Interviewer: The target is holo-[acyl-carrier protein] synthase from Streptosporangiaceae, or possibly one domain of it. What is the site like?

Designer: It combines a largely hydrophobic strand near the N-terminus with neighboring helices, and the 87-residue minibinder meets it with a sheet. The structures are modeled, so every effect on binding is a prediction, not a measurement.

Interviewer: The target sequence is: MKLPAVLLGVDIVAADRLATAARRGGETFDRVMGGGGPTFSVKESFIKAVGGRPPGFSWHDFQETGERPAGWAGRLLDEAAAELIASTGLDLPGRAVFTVSGASEKAALVRLPPHAGRVTGAARWGHGSGLFVSLAIVYVRRKGTQ

The starting binder is: NNAAEPIYVVDVNGDLDAGSVVVINRDGRIIVTLIEVTEDRVRSYRGEAPADLDLDRLYDAEVYIRPDGRPVVILITDDEVVVVEED

Mutations are always the binder's, and each variant is compared with the parent sequence, the best so far. What does Y8A+R26E do?

Designer: Y8 rests against target K48, and R26 hydrogen-bonds to the target backbone at A86 and S87. The variant ranks worse. Neither replacement holds a steady contact, so either loss may contribute.

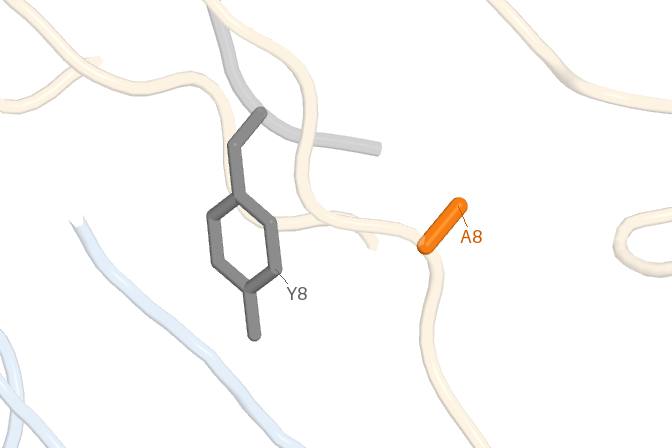
Y8A, with the old binder laid onto the new pose; close-ups show old side chains gray, new ones orange and target residues blue, though none is near enough here. Only one of the repeated predictions is pictured each time, with dashes for its possible hydrogen bonds; the text counts only contacts that most of the models share.

Interviewer: And Y8K+S44R?

Designer: Y8 meets target K48, while S44 hydrogen-bonds to target E83. The predicted effect is strongly negative. No reliable binding arrangement emerges, so contacts cannot explain why.

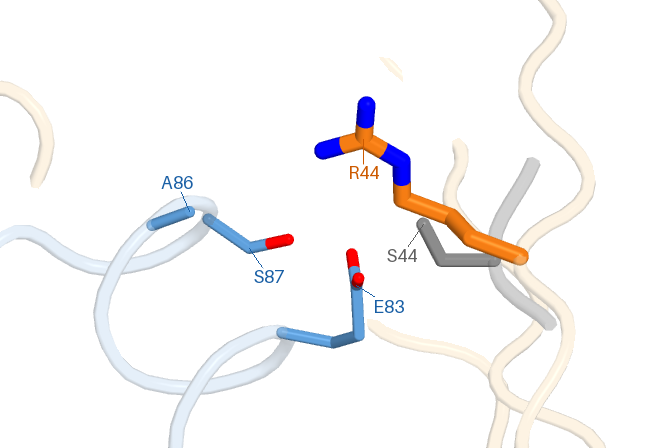
S44R beside target E83, A86 and S87.

Interviewer: What about E5D+V37A+Y64R?

Designer: Only V37 steadily touches the target, at V6, L8 and L76. The ranking is essentially unchanged, and the parent sequence stays. A37 just grazes V6 and L8, while D5 and R64 make no lasting contact. The thinner packing carries no evident net cost.

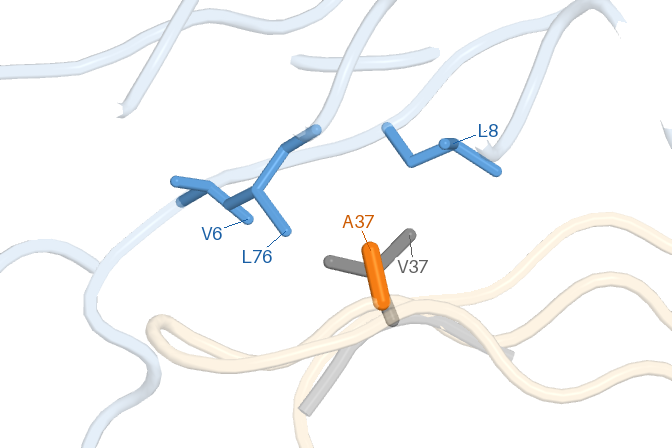
V37A with target V6, L8 and L76.

Interviewer: How does N13M+S20W fare?

Designer: N13 has no steady partner, and S20 sits against target V10. This ranks far worse, with no dependable pose. Tryptophan may be too large to fit against the target strand.

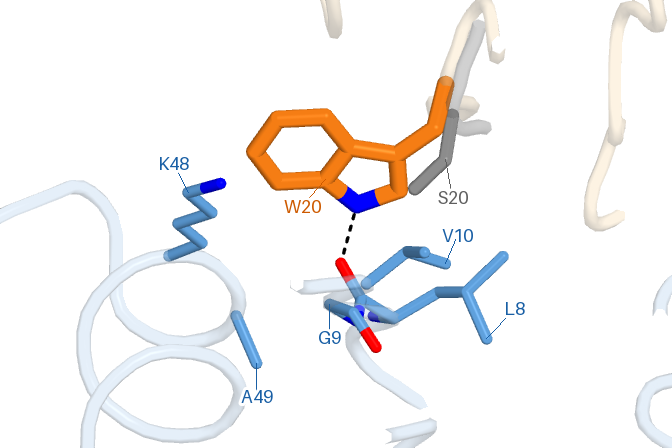
S20W with target L8, G9, V10, K48 and A49.

Interviewer: And Y8N+R26T?

Designer: Again the original residues reach target K48 and the A86 and S87 backbone. The calculation disfavors the pair. Both replacements lose those contacts, perhaps because they are too short.

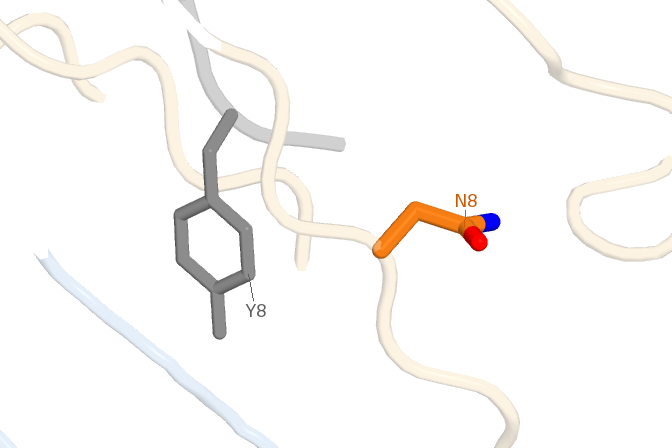
Y8N, with the old binder overlaid on the new pose.

Interviewer: What happens with D17F+I35W?

Designer: D17 brushes target K2 and P4, while I35 nestles among target L8, A80, E83 and L84. The variant is predicted to bind far worse, and its placement is uncertain. Tryptophan plausibly overfills the space between strand and helix.

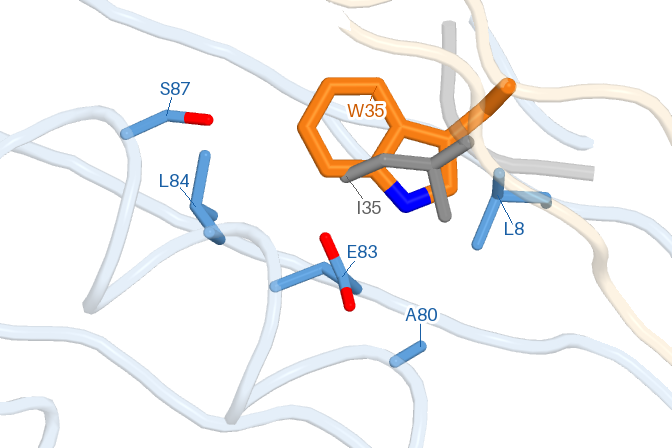
I35W among target L8, A80, E83, L84 and S87.

Interviewer: And Y8R+R41M?

Designer: Y8 leans on target K48, and R41 skims target L76 and E79. This probably ranks worse. M41 remains marginal and R8 has no steady partner, possibly repelled by K48. Binder I7 and D17 gain contacts, but P6 leaves target I12.

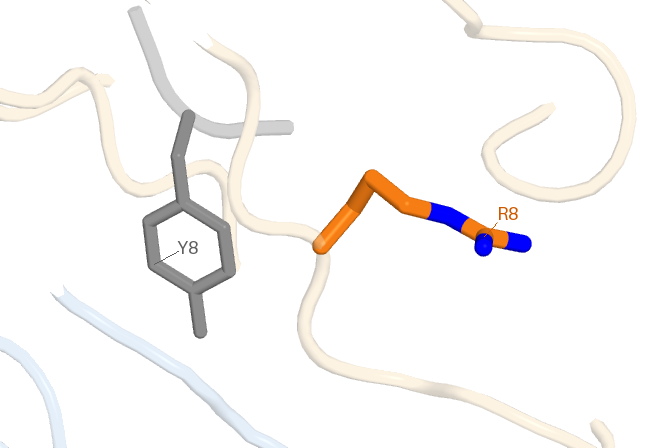
Y8R, with the old binder superimposed on the new pose.

Interviewer: What does E5D+D17H do?

Designer: E5 has no stable contact, and D17 lightly touches target K2 and P4. The predicted effect is positive, so both mutations enter the parent sequence. D5 forms a salt bridge with target K48, despite the like charge of target D11 nearby. H17 has no steady partner, but binder A3 reaches target I12, and L16 reaches target M1 and L3. These additions may explain the gain, though E5D made no bridge in its earlier combination and cannot take sole credit.

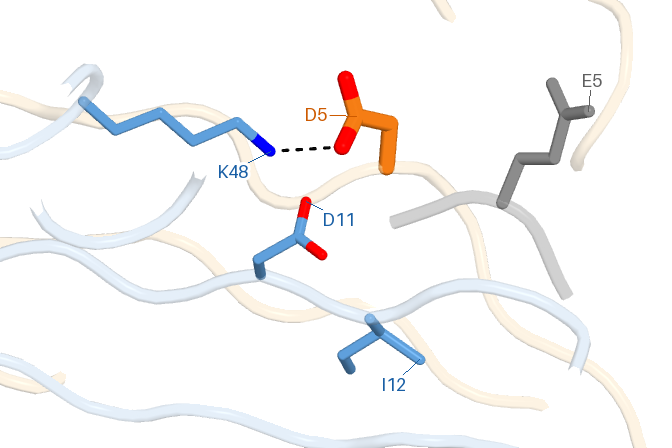
E5D near target D11, I12 and K48, with the old binder laid onto the new pose.

Interviewer: How about P6Y+V42F?

Designer: P6 lies against target V10, D11 and I12. V42 contacts target L76, E79 and A80, with a backbone hydrogen bond to E79. The calculation strongly disfavors this variant. Y6 disengages, and F42 loses L76 and the hydrogen bond, suggesting that at least one ring fits poorly.

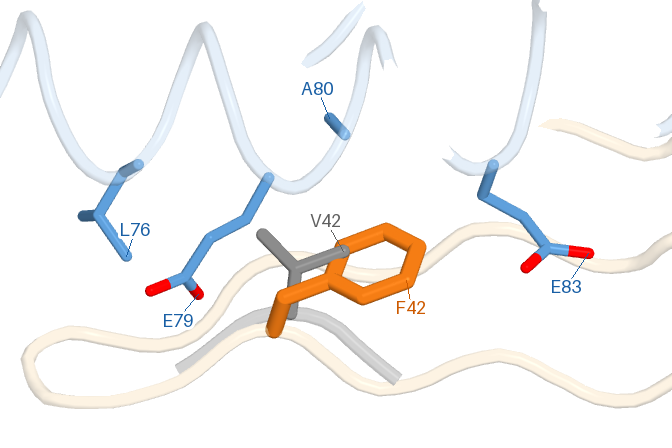
V42F with target L76, E79, A80 and E83.

Interviewer: And P6Y+I24N+V37M?

Designer: On the target, P6 covers V10 through I12, I24 meets T88, and V37 meets V6 and L8. The combination ranks worse. N24 keeps T88 and M37 adds target P4, but Y6 again disengages, and hydrogen bonds from binder R26 and V42 disappear. Losing proline's compact shape may contribute.

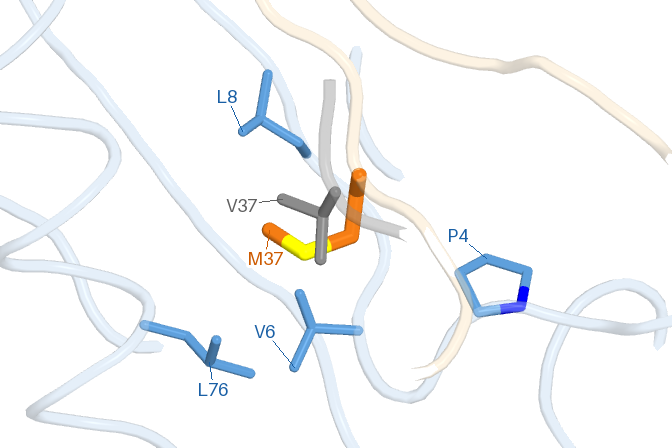
V37M with target P4, V6, L8 and L76.

Interviewer: What about G19I+S44R?

Designer: G19 grazes target L8, and S44 hydrogen-bonds to target E83. The pair is expected to reduce affinity. R44 forms a salt bridge with E83, but I19 finds no partner and binder D5 loses its bridge. Added bulk may unsettle the sheet's fit.

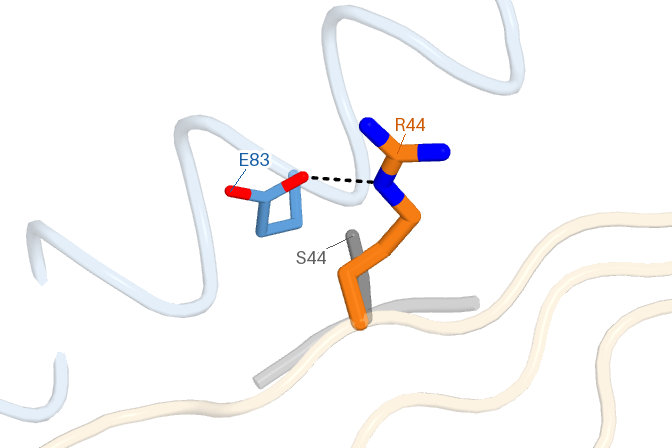
S44R beside target E83.

Interviewer: And V22G+E39S?

Designer: V22 contacts target V10 and L84, while E39 forms a salt bridge with target K2. This ranks far worse. The binder shifts, G22 only skims target I12, and S39 loses K2. Glycine probably leaves a hydrophobic gap and loosens the strand, though the missing bridge may also matter.

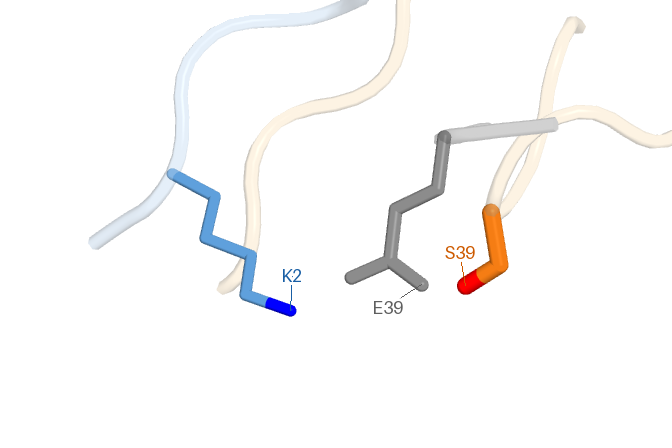
E39S with target K2.

Interviewer: What does I24V+R46L do?

Designer: I24 rests on target T88, and R46 brushes target E83, A86 and S87. The predicted effect is negative. V24 scarcely reaches S87 and T88, and L46 holds no contact. Both may be too short to span the gap.

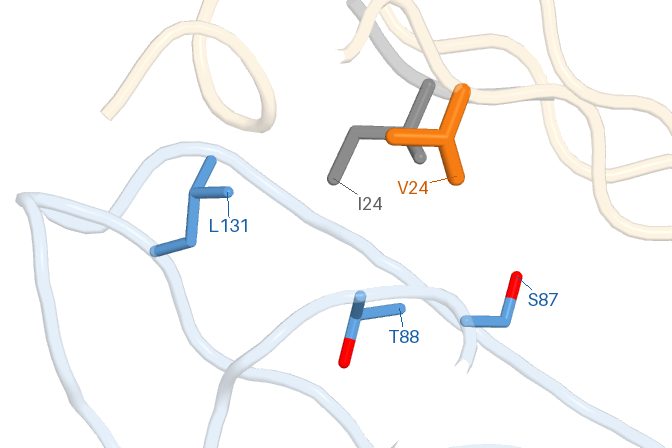
I24V with target S87, T88 and L131.

Interviewer: And I35T+E39N?

Designer: I35 sits against target L8, E83 and L84, and E39 pairs with target K2. The variant is predicted to bind far worse. T35 retains only faint contact with L8 and E83, while N39 trades the salt bridge for a hydrogen bond to the target's A5 backbone. Lost hydrophobic packing is a likely contributor.

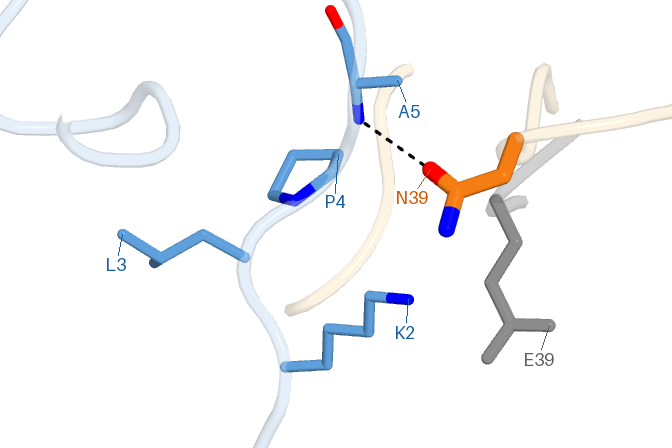
E39N with target K2, L3, P4 and A5.

Interviewer: How does L16Y+S44Y fare?

Designer: L16 contacts target M1 and L3, and S44 bonds to target E83. It is heavily disfavored by the calculation. Y16 loses its partners, and Y44 touches E83 without the hydrogen bond. Either ring may be too bulky.

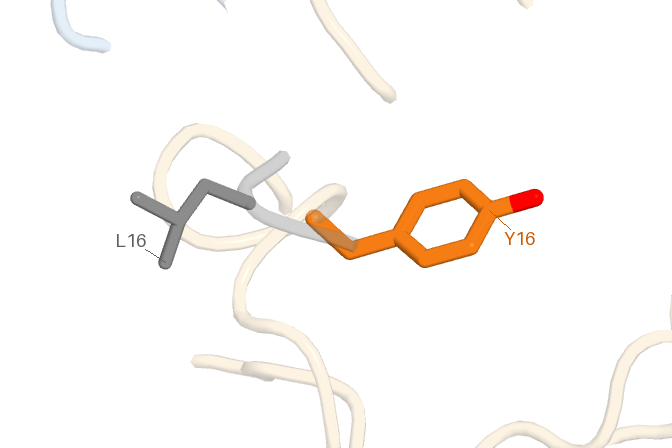
L16Y, with the old binder overlaid on the new pose.

Interviewer: What about A18V+S20L?

Designer: A18 meets target L7, and S20 meets target V10. This ranks worse. V18 now touches target P4 and L8, and L20 touches L8 and V10, but the binder moves and loses its D5 salt bridge. The larger side chains seem to displace it.

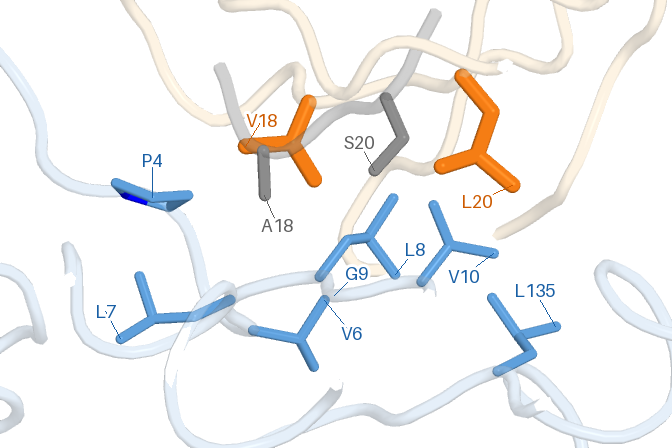
S20L and A18V with target P4 and the stretch from V6 to V10.

Interviewer: And S20Q+V22L?

Designer: Both original residues touch target V10, and V22 also reaches target L84. The pair is expected to reduce affinity. Q20 gains a hydrogen bond to the target's L8 backbone, but L22 moves to target I12, which binder P6 loses. The new bond apparently fails to offset the rearranged packing.

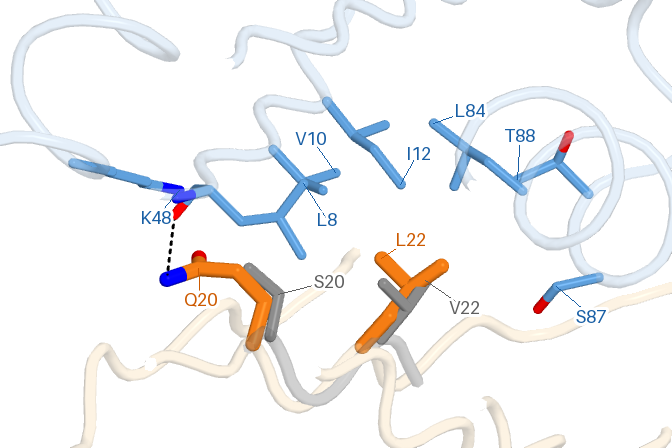
S20Q and V22L with target residues including L8, V10, I12 and L84.

Interviewer: What happens with S20H+I35H?

Designer: S20 faces target V10, and I35 faces target L8, E83 and L84. The predicted effect is strongly negative. H20 contacts target K48 instead, and H35 loses L8. Polar rings probably suit this hydrophobic strand poorly.

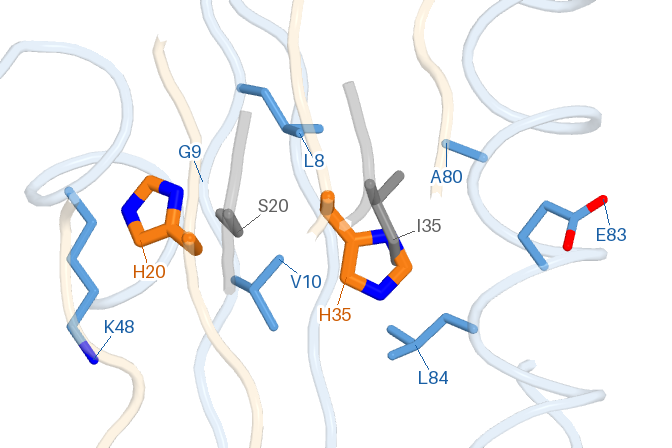
I35H and S20H with target residues including L8, V10, K48, E83 and L84.

Interviewer: And E36V+V37I+S44A?

Designer: E36 has no steady partner, V37 contacts target V6 and L8, and S44 hydrogen-bonds to target E83. The variant ranks better, and all three mutations are kept. I37 adds target L76, A44 rests against E83 without the bond, and V36 makes no steady contact. Binder D5 loses its salt bridge, while A4 gains a backbone hydrogen bond to target K48. Isoleucine may fill the hydrophobic patch more fully, but no mutation's effect is isolated.

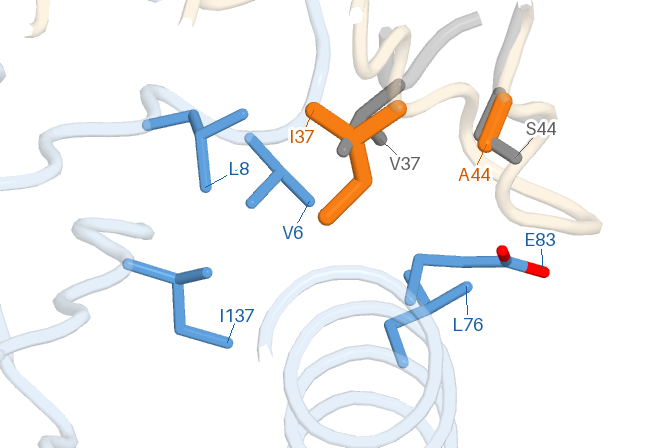
V37I and S44A with target V6, L8, L76, E83 and I137.

Interviewer: Which design is best overall?

Designer: The one carrying E5D+D17H+E36V+V37I+S44A. It ranks far better than the start, with a confidently predicted interface. Its sequence is: NNAADPIYVVDVNGDLHAGSVVVINRDGRIIVTLIVITEDRVRAYRGEAPADLDLDRLYDAEVYIRPDGRPVVILITDDEVVVVEED

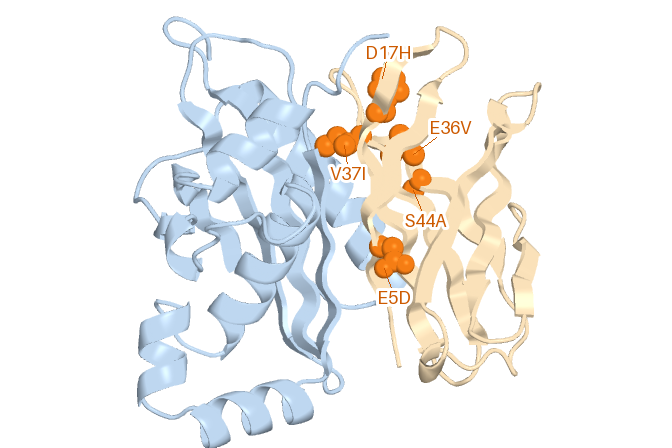
The final complex, with the target pale blue, the binder pale orange and side chains that differ from the start as orange spheres.

Interviewer: What does this target want from a binder?

Designer: The mutations come in groups, so lessons about single positions are inferences. The predictions favor medium-sized aliphatic side chains across the binder's sheet: V22 against target V10 and L84, I24 against I12 and T88, I35 against L8 and L84, I37 against V6, L8 and L76, and V42 against L76, E79 and A80.

They favor small residues at binder positions 18, 20 and 44. Around the edges, they favor keeping binder P6, Y8 and L16, along with R26 to hydrogen-bond to the target backbone at A86 and S87.

They disfavor combinations that put rings at binder positions 20, 35, 42 or 44, or that shrink the hydrophobic side chains at 22, 24 or 35. A new salt bridge or hydrogen bond is not enough in itself; the predictions appear to favor preserving the snug fit of the sheet.